Minibinder design against a Thermoactinomyces DUF2487 domain-containing protein

Target sequence: MRLDQINQDGWKEVAAFVDTLCLPVASVRIKEKDLDIKNGKMVRYFAEELEKTLTGRLLLLPSISYTGQNPEVFKSYFHEIIKDIRQSGFNYFVIVYDGRLKALVEESYGENEQNLLFHAMELSPEATQSEMEEETRKLYEKVLELWQHQS

Starting binder sequence: MSEKELKFFKKIAEIYTENFPDGETLSQAFQPIINRAKKRYGKKEIKKLFKSLEKINPDYFKKALEELN

All structures and binding outcomes described here were predicted computationally, and none was measured.

Variant 1. A29P changed an alanine in the binder's second helix whose backbone formed a hydrogen bond with target R57. Set against the baseline (the best design so far, here the starting one), this variant was predicted to be a much weaker binder. P29 kept the bond and reached target L144 and W147, but binder F8 lost touch with target V18. Proline restricts the backbone and lacks an amide hydrogen, so strain in the helix may have outweighed the added contact.

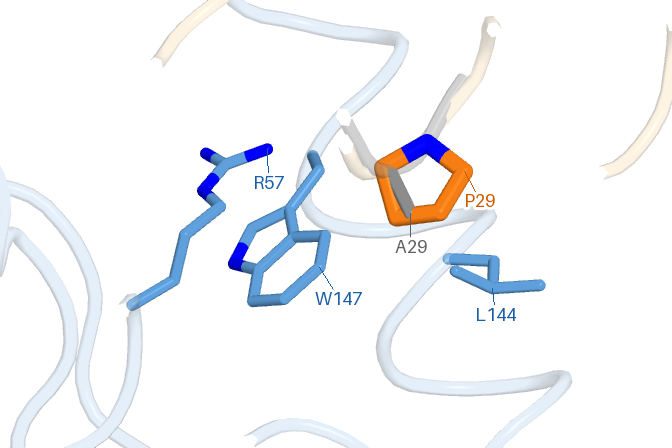
A29P is shown near target R57, L144 and W147, with the old side chain in gray, the new one in orange and target residues in blue. Throughout, dashed lines are the polar contacts of just the one model drawn; the text counts only contacts that most of the models share.

Variant 2. F20M/A29S altered the same alanine along with a binder loop phenylalanine that rested against target T53, L54 and Y140. Introducing the pair brought a steep decline in predicted binding, and the binder could not be placed reliably. Flexible methionine may have filled the phenylalanine's site poorly, or serine may have weakened the helix, but the two effects could not be separated.

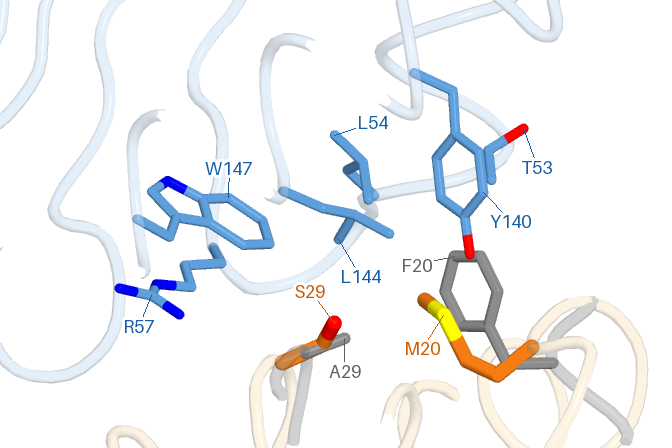
F20M/A29S is shown with target T53, L54, R57, Y140, L144 and W147.

Variant 3. I12Y replaced an isoleucine in the binder's first helix that lay against target G56. The calculations indicated that it strongly disfavored complex formation, and they yielded no dependable bound arrangement. Glycine lets a neighboring helix come very close to the target backbone, probably leaving too little room for a tyrosine ring.

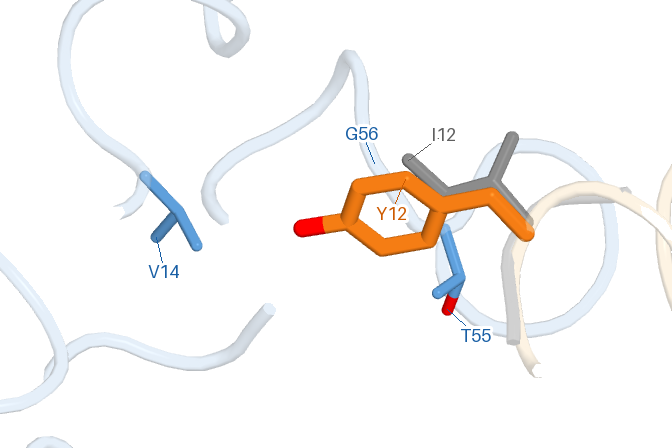
I12Y is shown beside target V14, T55 and G56.

Variant 4. K4Y replaced a lysine near the start of the first helix that touched target G10 and E13. Compared with the baseline, the variant was a stronger binder in the predictions. Y4 lay against target G10 and V14, while binder E5 now sat near the like charge of target E13. The flat ring probably covered the glycine and valine surface better than lysine had, enough to offset any repulsion. K4Y was carried into the new baseline.

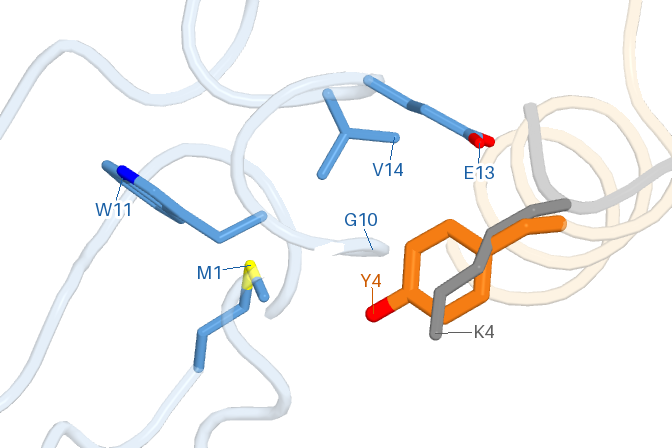
K4Y is shown with target M1, G10, W11, E13 and V14.

Variant 5. A29P was tried on the K4Y baseline, again at the alanine whose backbone bonded to target R57. The result was a decline in modelled binding. Proline once more kept that bond and met target L144 and W147, and binder Q28 gained a hydrogen bond to target Q148, but binder F20 drew away from target T53. Local gains seemed to come at the expense of the fit elsewhere.

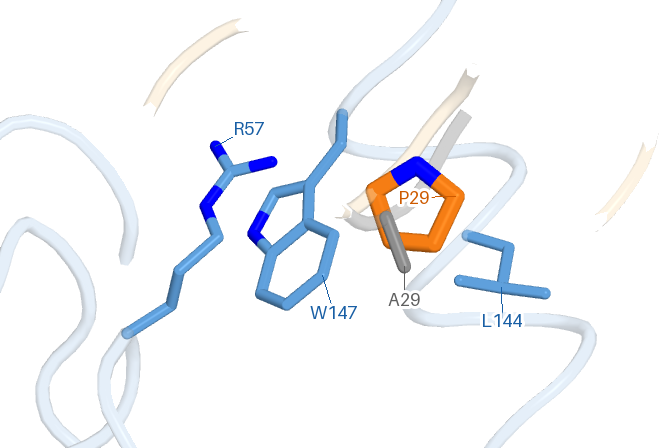
A29P is shown on the K4Y background with target R57, L144 and W147.

Variant 6. K10E/A29P combined the proline at that R57-bonded position with a charge reversal at binder K10, which had no lasting contact with the target. By calculation, the pair disfavored complex formation. E10 also stayed clear of the target, and P29 touched only target L144, without the R57 bond. Since A29P alone had already fared worse, proline was the likelier cause, and the charge reversal did not rescue it.

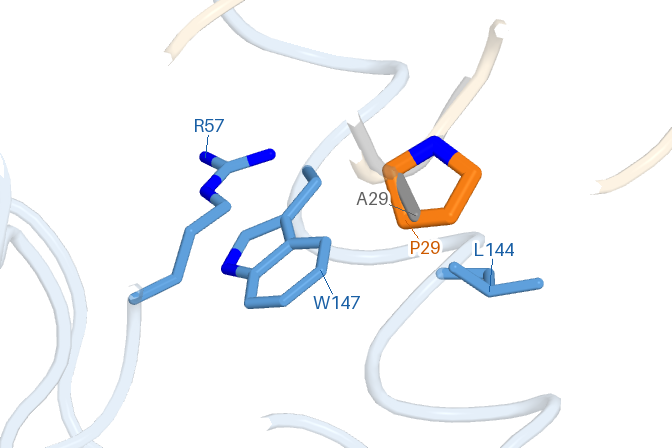
The A29P mutation of K10E/A29P is shown with target R57, L144 and W147.

Variant 7. I33K replaced a second-helix isoleucine that contacted target F17 and R57 in the baseline. The variant was predicted to bind far more weakly, and its position on the target was uncertain. Lysine would have brought a positive charge beside the arginine while removing a branched hydrophobic group from the phenylalanine, and either could account for the loss.

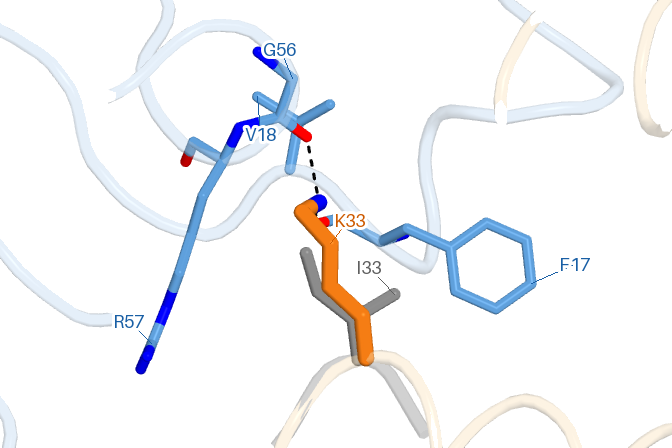
I33K is shown among target F17, V18, G56 and R57.

Variant 8. E18K reversed the charge of a first-helix glutamate that made no persistent target contact. Introducing it produced essentially no shift in predicted binding. K18 likewise stayed away from the target, which suggested that charge mattered little at this position. The baseline kept E18.

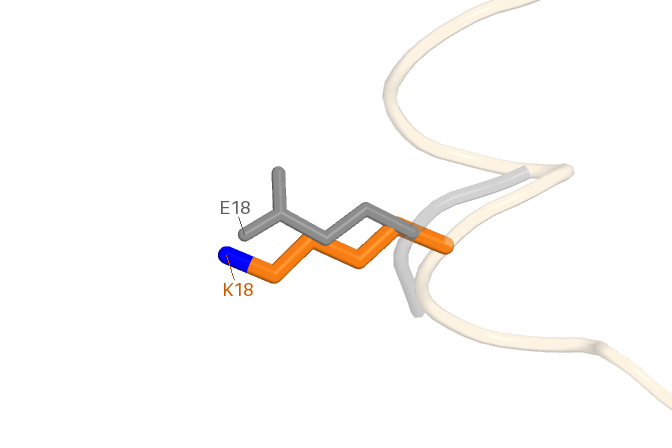
E18K is shown with no target residue close enough to be drawn.

Variant 9. F9Y added a hydroxyl to a first-helix phenylalanine that leaned on target F17. The calculations indicated that this strongly disfavored complex formation, leaving no trustworthy model of the bound state. The hydroxyl may have been buried without a partner, either at the interface or within the binder, but the contacts did not establish why so small a change cost so much.

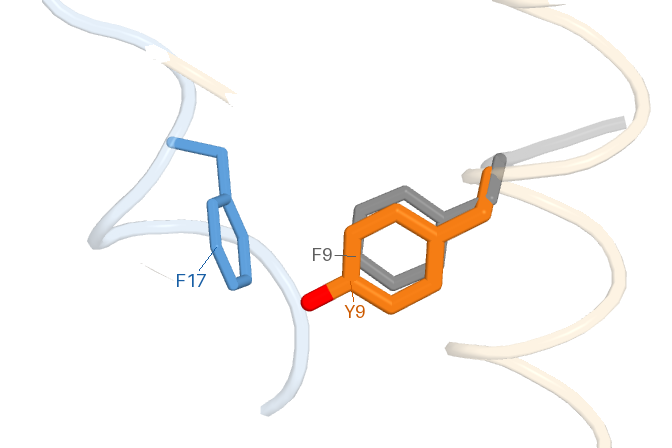
F9Y is shown next to target F17.

Variant 10. Y16N/Q28F changed a residue in each contacting helix. Binder Y16 had rested on target L54 and T55 and hydrogen-bonded to their backbone, while binder Q28 had touched target Q148. Against the baseline, the variant was a much weaker predicted binder. F28 met target L144, W147 and Q148 and made a backbone hydrogen bond to target R57, but N16 held no stable contact and binder F20 left target T53. Losing the ring at position 16 was a plausible cause, although neither mutation was tested alone.

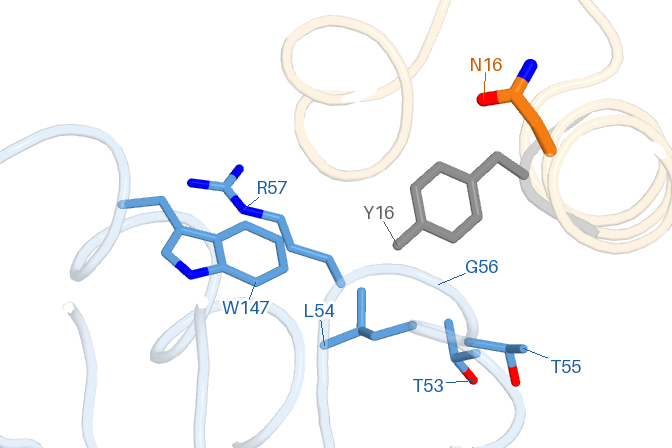
The Y16N mutation of Y16N/Q28F is shown with target T53, L54, T55, G56, R57 and W147.

Variant 11. Q28I replaced only the glutamine that touched target Q148. It brought an improvement in computed binding. I28 kept that contact, added target L144 and formed a backbone hydrogen bond to target R57. Binder A29 also reached target W147, and binder Y16 bonded to the R57 backbone. A hydrophobic side chain probably suited the leucine surface better than glutamine and helped seat the second helix. Q28I joined K4Y in the baseline.

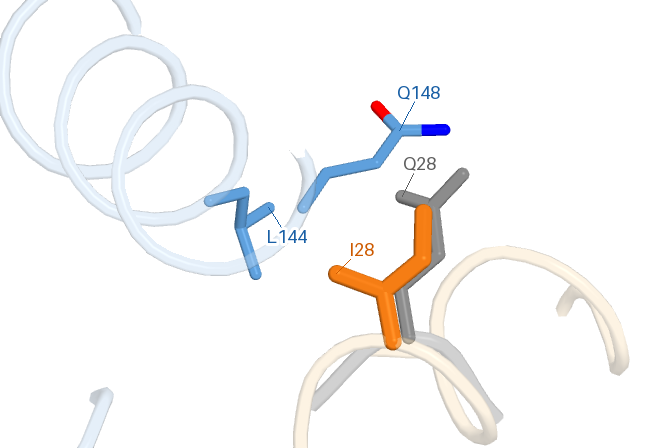
Q28I is shown with target L144 and Q148.

Variant 12. F8I/I12L changed neighboring turns of the first helix, where F8 had contacted target V14, F17, V18 and G56, and I12 had also met G56. In the calculations the pair strongly disfavored complex formation, and no convincing placement emerged. Isoleucine probably could not span the hydrophobic patch covered by F8, though the different branching of leucine at position 12 may also have contributed.

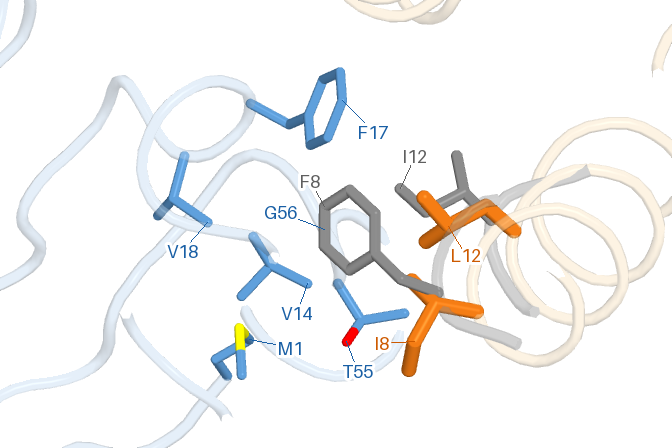
F8I/I12L is shown with target M1, V14, F17, V18, T55 and G56.

Variant 13. P32F replaced a second-helix proline that sat against target R57. Relative to the baseline, the variant was expected to be a far weaker binder. F32 touched target F17 and D19 as well as R57, but binder R36 lost its contact and salt bridge with D19, and binder Y16 no longer rested on target T55. The large ring apparently intruded on the space R36 needed, trading a charge pair for a poorly matched contact with aspartate.

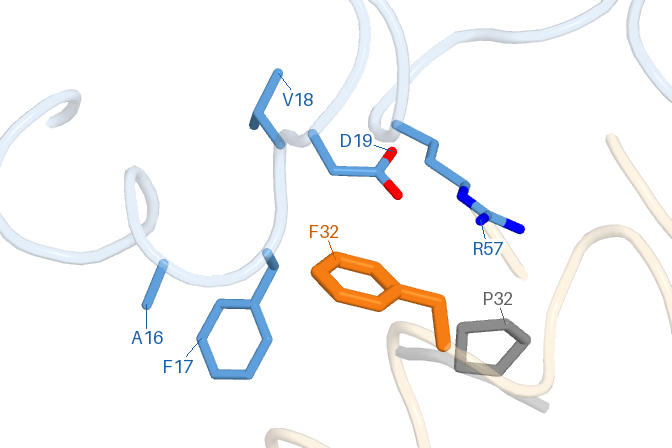
P32F is shown with target A16, F17, V18, D19 and R57.

Variant 14. Y16F removed the hydroxyl from the binder tyrosine that lay on target L54 and T55 and bonded to the backbone of L54, T55 and R57. Introducing it left predicted binding about the same. F16 retained only the L54 contact, with no hydrogen bonds. Those bonds may have done little more than repay the cost of stripping water from the hydroxyl. Read alongside variant 10, this suggested that the ring was the more important part. The baseline kept Y16.

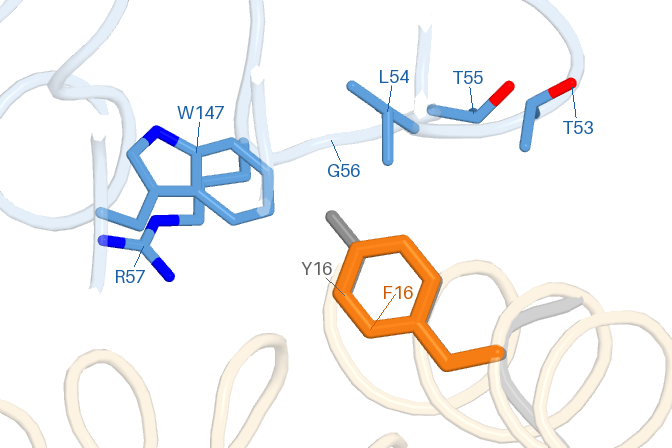
Y16F is shown with target T53, L54, T55, G56, R57 and W147.

Variant 15. E5V/I12T replaced the binder glutamate that sat against the like-charged target E13, together with the isoleucine facing target G56. The calculations indicated that the pair favored complex formation. V5 still touched E13, now without the repulsion, and T12 still met G56. Binder R36 gained a hydrogen bond to the backbone of target A16 and binder A37 reached target F17, while binder R40 lost its bond to the E13 backbone. Charge relief and a closer fit from the smaller threonine were both plausible, but neither mutation could be credited alone. Both entered the baseline.

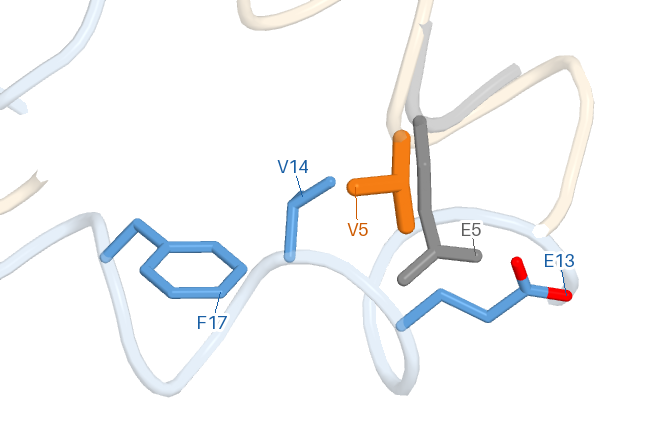
The E5V mutation of E5V/I12T is shown with target E13, V14 and F17.

Variant 16. F9P put proline in place of the binder phenylalanine that contacted target F17. Set against the baseline, this variant was a much weaker binder in the model. P9 still touched F17, and binder Y16 and R36 gained contacts with target R57 and the F17 backbone, respectively. However, binder S2 lost its hydrogen bond to target E13, and binder Y4 came away from target G10 and V14. Proline probably distorted the first helix and lifted its leading end off the target.

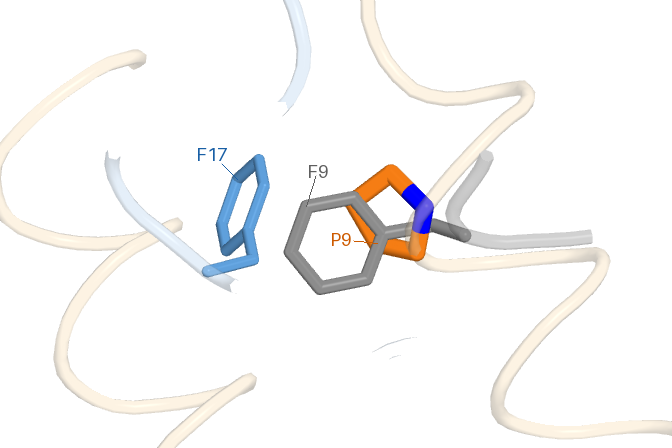
F9P is shown next to target F17.

Variant 17. Y4V/V5W changed the binder tyrosine lying on target G10 and V14 and the adjacent valine touching target E13. Introducing both led to a decline in predicted binding. V4 met G10 and E13 but not V14, and W5 reached target F17, which binder F9 no longer touched. Binder Y16 shifted its side-chain contact from target T55 to R57, binder R36 moved its hydrogen bond from the backbone of target A16 to that of F17, and binder R40 regained its bond to E13. Losing the tyrosine ring or crowding F9 with tryptophan could each have explained the result.

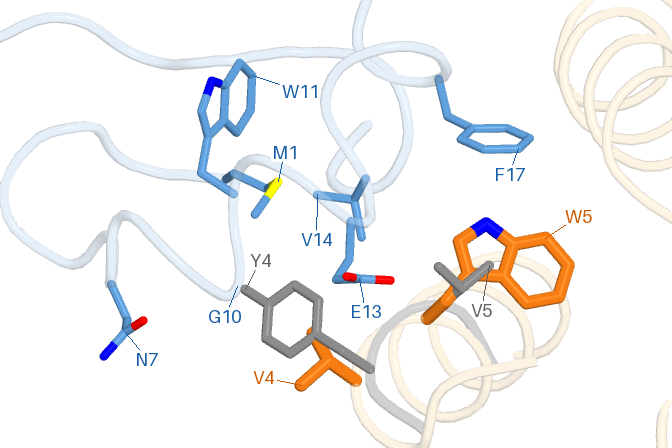
Y4V/V5W is shown with target M1, N7, G10, W11, E13, V14 and F17.

The best design overall was variant 15, carrying K4Y/E5V/I12T/Q28I. It had a confidently modelled interface and was predicted to bind far better than the starting design.

Final binder sequence: MSEYVLKFFKKTAEIYTENFPDGETLSIAFQPIINRAKKRYGKKEIKKLFKSLEKINPDYFKKALEELN

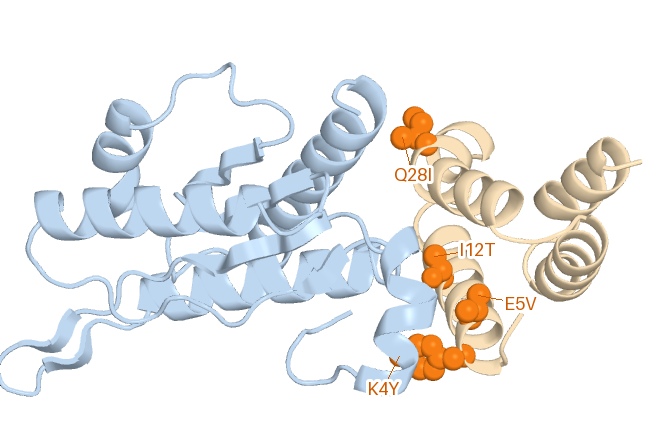
The final complex is shown with the target in pale blue, the binder in pale orange and the side chains that differ from the start as orange spheres.

Along the binder's first helix, the predictions favored aromatic rings on the target's nonpolar surfaces: Y4 over target G10 and V14, F8 across target V14, F17 and V18, and F9 against target F17. Position 16 accepted either tyrosine or phenylalanine against target L54, and the loop residue F20 covered target T53, L54, Y140 and L144. A compact residue at position 12, facing target G56, and an uncharged one at position 5, beside target E13, were favored together. Support for F8 and F20 came only from contacts and paired mutations.

Along the second helix, the predictions favored isoleucine at position 28 against target L144 and Q148, with the backbone of binder residues 28 and 29 bonded to target R57. They also favored keeping P32 compact, I33 hydrophobic and R36 free to pair with target D19. They disfavored proline at binder positions 9 and 29, tyrosine at 9 and 12, phenylalanine at 32 and lysine at 33. Added local contacts were a poor guide to predicted binding when they came at the cost of established ones elsewhere.